Reading a minibinder's interface with bacterial flavoredoxin

The binder covers a patch of flavoredoxin made of strands and their neighboring loops, where aromatic and aliphatic side chains mix with a few charged ones. It is a 66-residue minibinder that lays two helices against this surface. Every structure and binding outcome here comes from computational prediction, and none is measured.

Target sequence: MTKKPFPLDKVYTLIEPGPILMVTTRFGNRPNIMTMSWHTMIDFLPPLVGLVIGDQSHTFRALKATGECVINIPTAPLIKKAVRCGNVSGRSVDKFKAFRLTPVKAAEVKAPMIGECCASLECRTVDQGMAERYNLFILEVVKAWADSRIKNPRMIHHRGKDLFAISGKTLRIASGMK

Starting binder: MTRRERDIRILSGLTVTMIYNPYNEFQLDVMRKLFEHLAKRNGGDDDREFRLIQFIFDRLEAAYYQ

The two are predicted to dock like this:
């Protein structure tokens, strides 16, 4: 509800900065959240995103089985919860309840969105042929949502181990770029 | 977009992520294996764009182990 539809041709502006992501799945009626940082924007329209996911994770199994997830983008106030989500296996824990995060029903996929994140990208797998041996999922963003009231989302960037950086201010510079 | 173009974008995008952010042995292992797989299905050393990305990745790997 707080988030509004966001243009698919602008999804790259959320992914290319390289923030940490909170990826949600639903497998066997159980939601899960995984925090991750190794991803890349593959194509702009339709938006295709590559995620590299460890094959021992619950999210790997859930995404392989269902072909659906939501990519949620946290900002600075959420950093402690994002880290906690990354440190706990989702096989036996509902992380929404455990870490007091709000599940929001998605429009196109069964995985929930995270209400507290500044953006949520509903995804379907378009190619997982490289998942088993190379941990790579290629996803299409089929619906995107962003909180339009946030002019400068303070995204979170992993610097290795226990270090994180928060994005700085956004500047407008006249250019020919589209 | 052709499969070759997609493969090049995958490799270049993941490599750029490693240039920008600290990387570890898991990421190097995944990247090496993925590089070898995508190189094989796209003609290996005969592909100029693939060779360029390979050169960059080899530098990142060498820097990690020095």
């Amino acid at each position: 509800m707080t988030k509004k539809p966001f243009p698919l041709d602008k999804v790259y502006t959320l992914i290319e900065p390289g923030p940490i992501l909170m990826v949600t799945t639903r497998f066997g009626n159980r939601p899960n959240i995984m925090t991750m940082s190794w991803h890349t924007m593959i194509d702009f329209l339709p938006p295709l995103v590559g995620l590299v996911i460890g094959d021992q994770s619950h999210t790997f199994r859930a995404l392989k089985a269902t072909g659906e997830c939501v990519i949620n983008i946290p900002t600075a106030p959420l950093i402690k919860k994002a880290v906690r989500c990354g440190n706990v296996s989702g096989r036996s824990v509902d992380k929404f309840k455990a870490f007091r995060l709000t599940p929001v029903k998605a429009a196109e996929v069964k995985a929930p969105m995270i209400g507290e994140c500044c953006a949520s990208l509903e995804c379907r797998t378009v190619d997982q042929g490289m998942a088993e041996r190379y941990n790579l999922f290629i996803l299409e963003v089929v619906k995107a949502w962003a909180d339009s009231r946030i002019k400068n989302p303070r995204m979170i960037h992993h610097r290795g181990k226990d270090l994180f950086a928060i994005s700085g201010k956004t500047l407008r510079i006249a250019s020919g770029m589209k | 977009m052709t499969r070759r173009e997609r493969d090049i974008r995958i490799l270049s995008g993941l490599t750029v992520t490693m240039i920008y952010n600290p990387y570890n042995e898991f990421q190097l292992d995944v990247m090496r294996k993925l590089f070898e797989h995508l190189a094989k299905r796209n003609g290996g050393d005969d592909d100029r764009e693939f060779r360029l990305i390979q050169f960059i990745f080899d530098r990142l790997e060498a820097a990690y182990y020095q």

Each variant is built on the running best, initially the starting binder, and compared with it. All edits are to the binder.

The first variant is P22Y, in the loop between the helices, where proline rests against target Arg159. With this edit, the predicted association is about on par with the running best. Tyrosine contacts target Gly160 instead, apparently an even trade, and the edit is not kept.

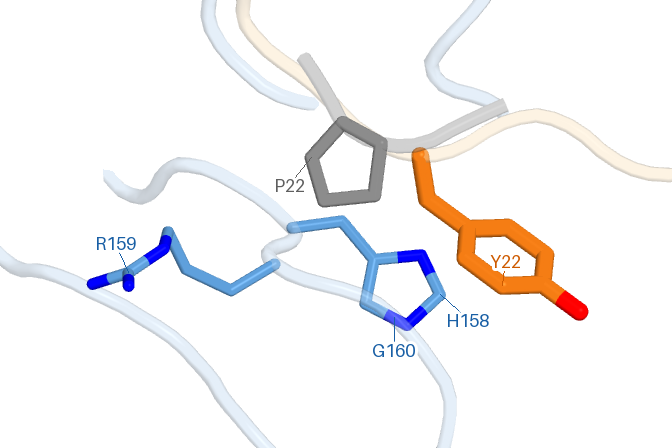
P22Y beside target His158, Arg159 and Gly160, with the old side chain in gray, the new one in orange and target residues in blue. These views use one predicted model apiece and draw its polar contacts as dashes; the discussion ignores those that don't recur across predictions.

Next come K33A and R41L in the second helix. Lys33 lies against target Tyr134, and Arg41 grazes target Met130. I'd call the pair a heavy loser for predicted binding. No reliable placement emerges for the binder. Alanine may leave the tyrosine uncovered, but either edit could be responsible.

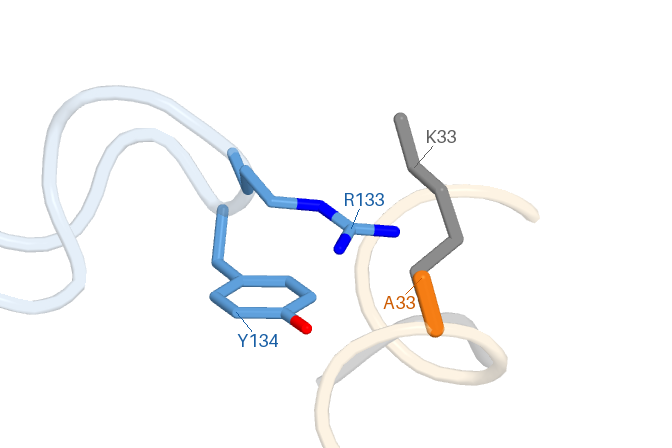
K33A near target Arg133 and Tyr134, overlaid on the earlier design's pose.

M31R replaces a second-helix methionine that touches target Trp38. When it is introduced, predicted binding declines sharply. The binder's position becomes uncertain, plausibly because a charged group is hard to accommodate in the nonpolar packing around that ring.

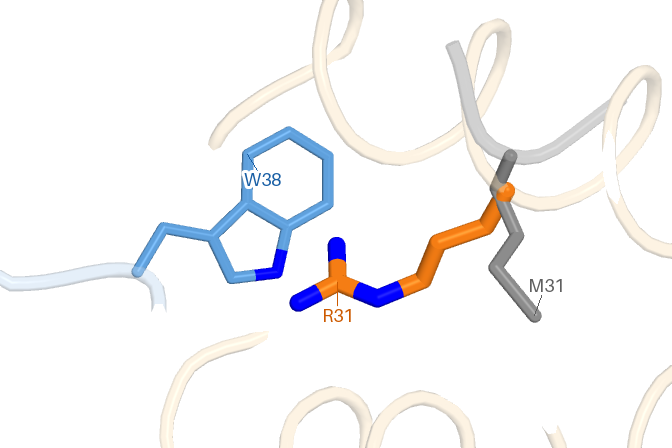
M31R beside target Trp38.

R9E and Q27H alter one position in each helix. Arg9 forms a salt bridge with target Asp43 and hydrogen bonds to the backbone of target Ile42, while Gln27 touches target Trp38. The modelled association is strongly disfavored relative to the running best, with no dependable bound arrangement. Glutamate could repel the aspartate, though the histidine may also contribute.

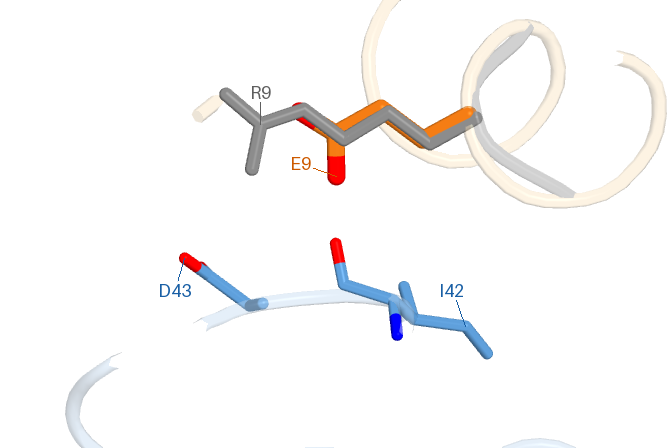
R9E near target Ile42 and Asp43, overlaid on the earlier design's pose.

L34V shortens a second-helix leucine that meets target Tyr134 and Leu136. I'd call it a big loser for predicted binding. The model no longer settles on a complex. Valine is still hydrophobic, but it has less reach and suits helices less well, and either could matter.

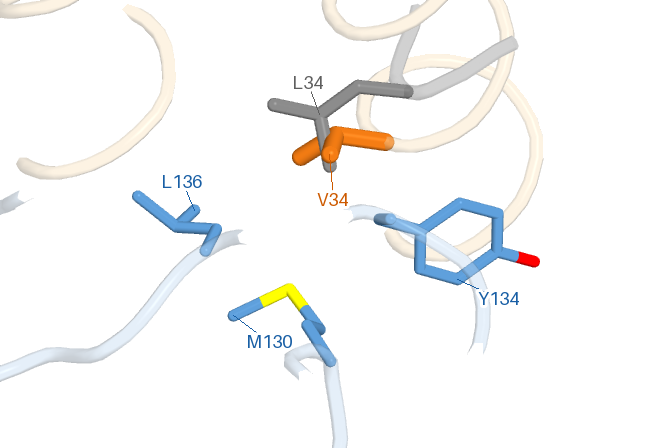
L34V near target Met130, Tyr134 and Leu136.

F26R and L34R change that same leucine and a second-helix phenylalanine that brushes target Gly54 and Asn135. With both introduced, computed binding drops steeply, and the docking is unreliable. Arginine at 34 would bring charge into a greasy spot, although the two edits cannot be separated.

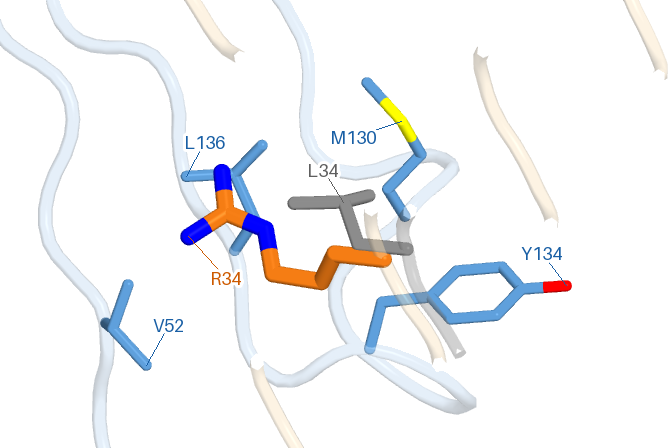
L34R near target Val52, Met130, Tyr134 and Leu136, overlaid on the earlier design's pose.

R9D and V30Q replace the arginine paired with target Asp43 and a second-helix valine against target Trp38. The predicted association is heavily disfavored, and no trustworthy complex results. An acid again faces an acid, but a longer, polar side chain beside the tryptophan is just as plausible a cause.

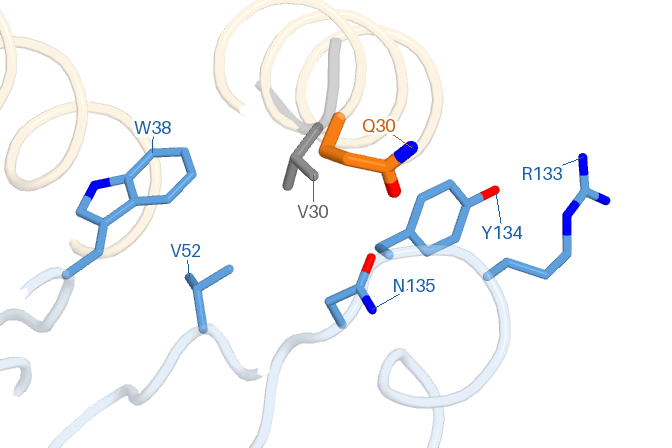
V30Q near target Trp38, Val52 and Arg133 to Asn135, overlaid on the earlier design's pose.

K33M and L38F change the lysine on target Tyr134 and a second-helix leucine that just reaches target Met130. I'd call this pair a major loser in the prediction. The binder has no well-defined placement, so contacts offer no explanation. Both variants lacking Lys33 fare badly, but each carries another edit.

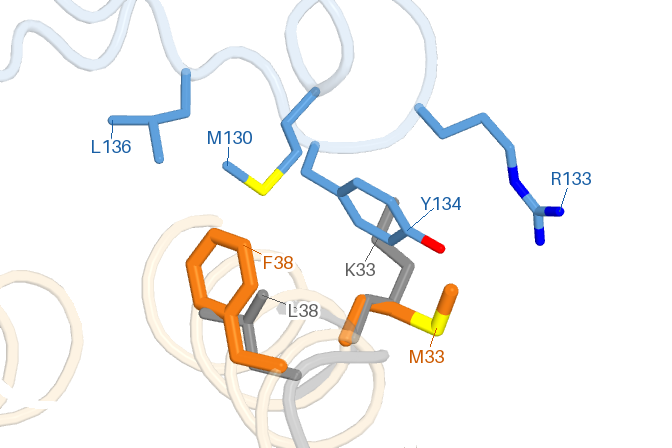
K33M and L38F near target Met130, Arg133, Tyr134 and Leu136, overlaid on the earlier design's pose.

F26W enlarges the ring that brushes target Gly54 and Asn135. When it is introduced, predicted binding improves. Tryptophan sits firmly against both residues and also reaches target Trp38 and Ile53, so it probably fills space that phenylalanine leaves open. This variant becomes the running best.

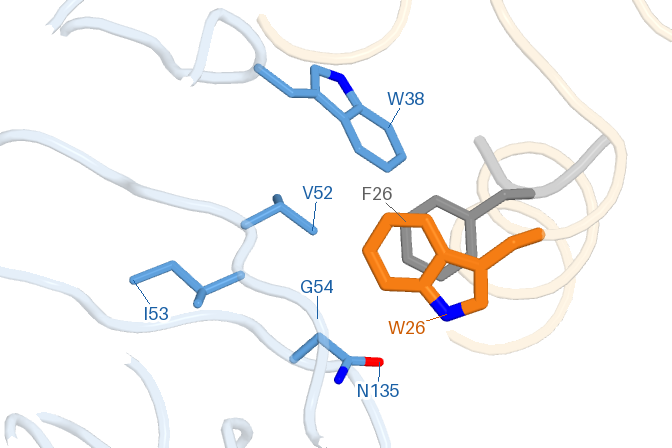
F26W among target Trp38, Val52, Ile53, Gly54 and Asn135.

T17N and M31F change two residues touching target Trp38. Thr17, in the first helix, also hydrogen bonds to the backbone of target His39. For the binder carrying both, the computed association is favored over the running best. Asn17 keeps those contacts and adds a hydrogen bond to the backbone of target Ser37, while Phe31 stays against the tryptophan. The extra bond, the aromatic packing or both may help, and the two edits carry forward.

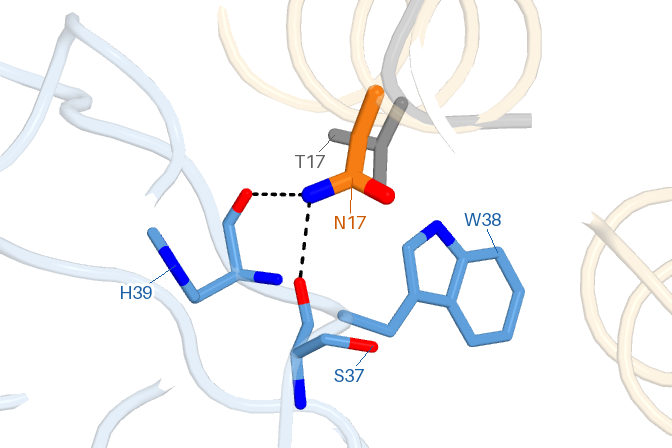
T17N beside target Ser37, Trp38 and His39.

P22Y now returns alongside H37Y. In the running best, Pro22 touches target Arg159 and Gly160, and His37 in the second helix lies against target Met130 and Tyr134. I'd call the pair a winner for predicted binding. Both tyrosines keep those partners, Tyr22 adds a backbone-to-backbone hydrogen bond with target His158, and binder Leu14 gains contact with target His39. Unlike proline, tyrosine has a backbone NH to donate. Still, P22Y alone makes little difference in the starting binder, so the gain could come from Tyr37 or the new context. Both edits carry forward.

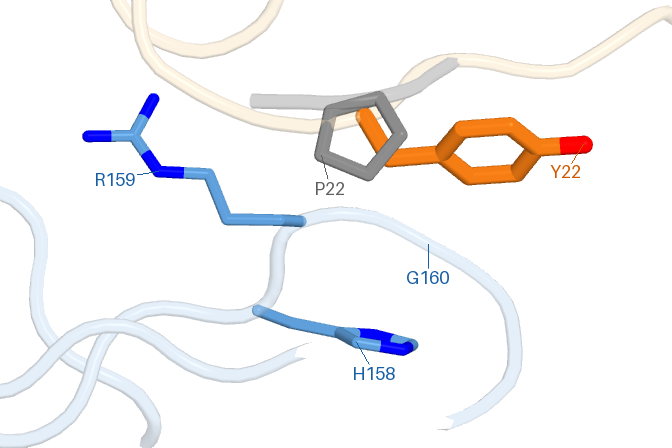
P22Y beside target His158, Arg159 and Gly160.

Y20L and V30T follow. Tyr20, in the first helix, touches target His157 and makes a backbone hydrogen bond with target Arg159, and Val30 touches target Trp38. With these edits, modelled binding holds roughly steady. Leu20 keeps the bond, binder Asn21 picks up target His157 and His158, and binder Trp26 loses target Ile53. Thr30 stays on the tryptophan, perhaps because it is shaped like valine. Neither edit is kept.

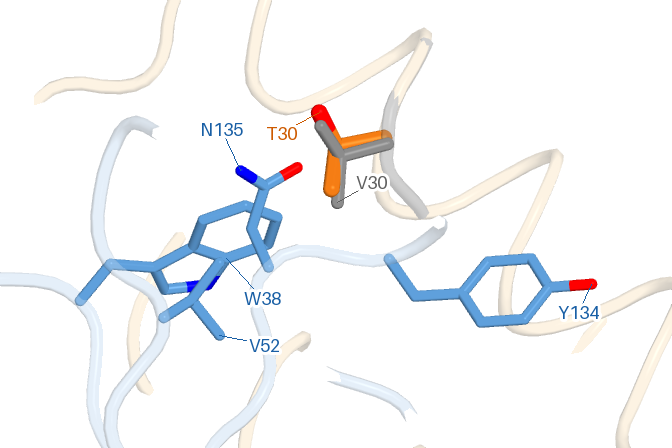
V30T near target Trp38, Val52, Tyr134 and Asn135.

R6I replaces a first-helix arginine lying against target Ile42. The predicted association is strongly disfavored relative to the running best. Isoleucine hardly reaches that residue, and despite some new contacts elsewhere, binder Leu14, Asn17 and Met18 each lose an interaction with target Trp38. The shorter side chain may let the helix shift.

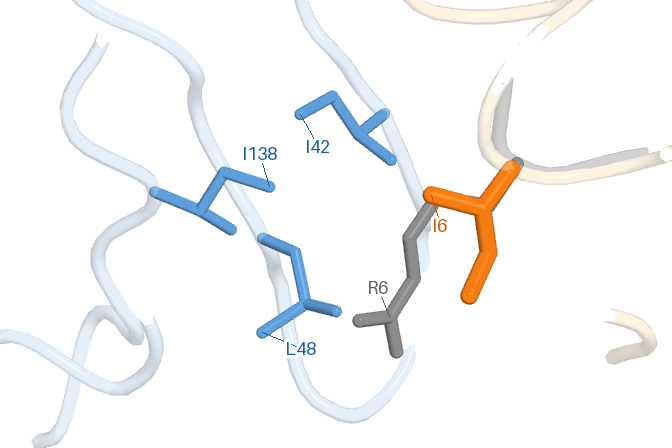
R6I near target Ile42, Leu48 and Ile138.

M1R and R9Y change the N-terminal methionine, which touches target Asp43, and Arg9, which now rests on target Ile42. I'd call them a heavy loser for predicted binding. Binder Arg1 and Arg6 both form salt bridges with the aspartate, but Tyr9 only skims target Thr40, Met41 and Ile42, and binder Trp26 loses target Ile53. The added charge pairs apparently cannot make up for looser packing.

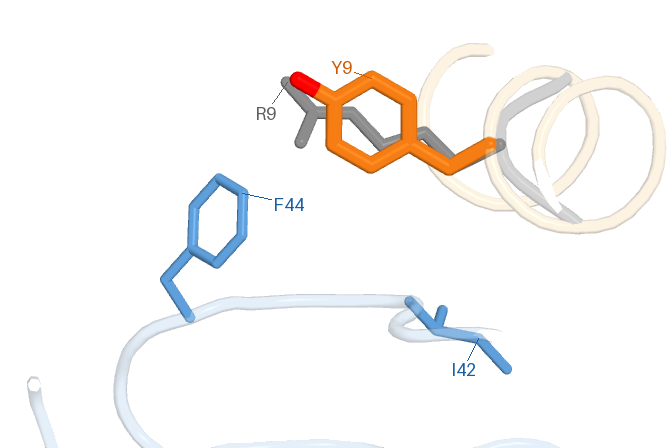
R9Y near target Ile42 and Phe44.

L14W and Y22M come next. Leu14, in the first helix, contacts target Trp38, His39, Thr40 and Val52, with a backbone hydrogen bond to the tryptophan. Tyr22 lies along target His158 to Gly160. With both edits, computed binding falls sharply, and the binder cannot be placed with confidence. Tryptophan may overfill the leucine's site, though losing the tyrosine could also hurt.

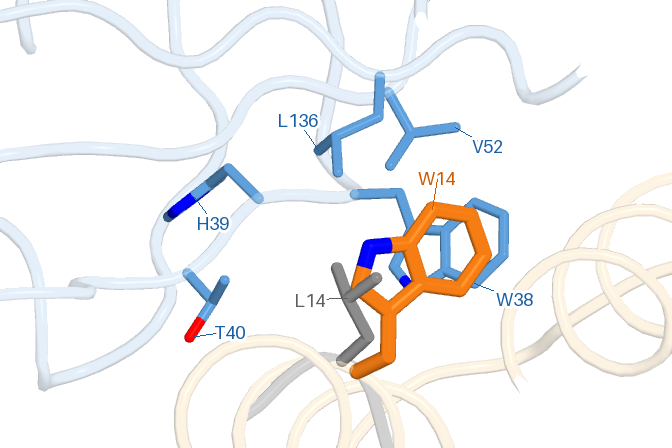
L14W among target Trp38, His39, Thr40, Val52 and Leu136, overlaid on the earlier design's pose.

Y20D and Y37W replace the tyrosine by target His157 and Arg159 and the one against target Met130 and Tyr134. The predicted association is heavily disfavored. Asp20 only grazes target His158, and Trp37 loses the methionine. Binder Tyr23 gains target Trp38, but binder Leu14 and Met18 lose interactions with it, and binder Arg6 leaves target Ile42. This suggests a shifted binder, with either edit a possible cause.

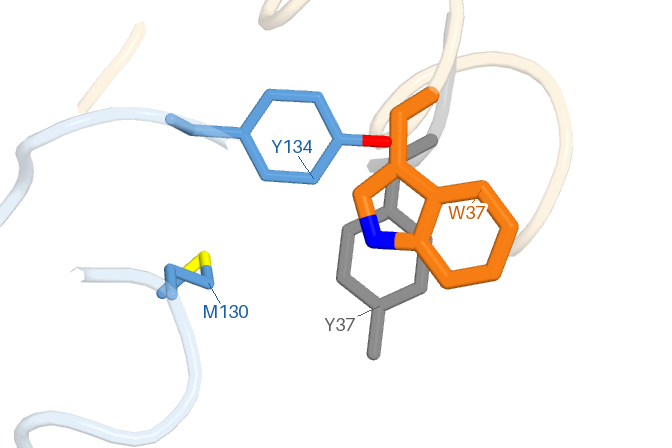
Y37W near target Met130 and Tyr134.

The overall best carries T17N, P22Y, F26W, M31F and H37Y. It is predicted to bind far better than the start, with a confidently modelled interface.

Final binder: MTRRERDIRILSGLTVNMIYNYYNEWQLDVFRKLFEYLAKRNGGDDDREFRLIQFIFDRLEAAYYQ

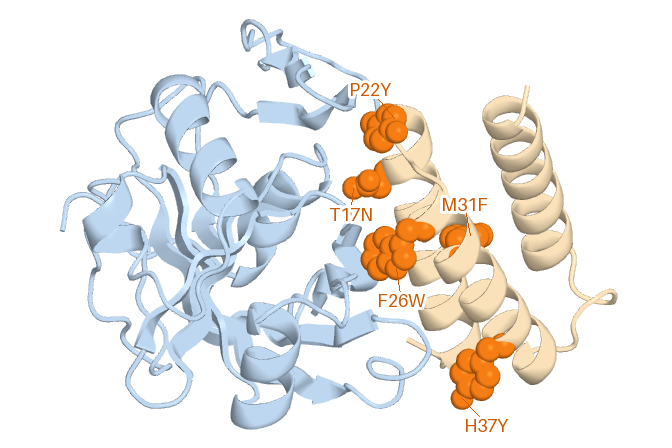
The final complex, with the target in pale blue, the binder in pale orange and side chains that differ from the start as orange spheres.

The predictions favor a binder that surrounds target Trp38 with mostly nonpolar side chains: Leu14, Met18, Trp26, Phe31 and a compact residue at 30. Tryptophan at 26 is the one gain traceable to a single edit. The favored design also hydrogen bonds to the target's backbone, through Asn17 and through its own backbone at 20 and 22. It covers the target's Met130, Tyr134 and Leu136 patch with Lys33, Leu34 and Tyr37, and target Ile42 with Ile10 and the long arginines at 6 and 9.

Single edits argue against arginine at 31, valine at 34 and isoleucine at 6. Paired edits warn, less firmly, against replacing Arg9 or Lys33, putting tryptophan at 14 or 37, and introducing glutamine at 30, aspartate at 20 or arginine at 26 or 34.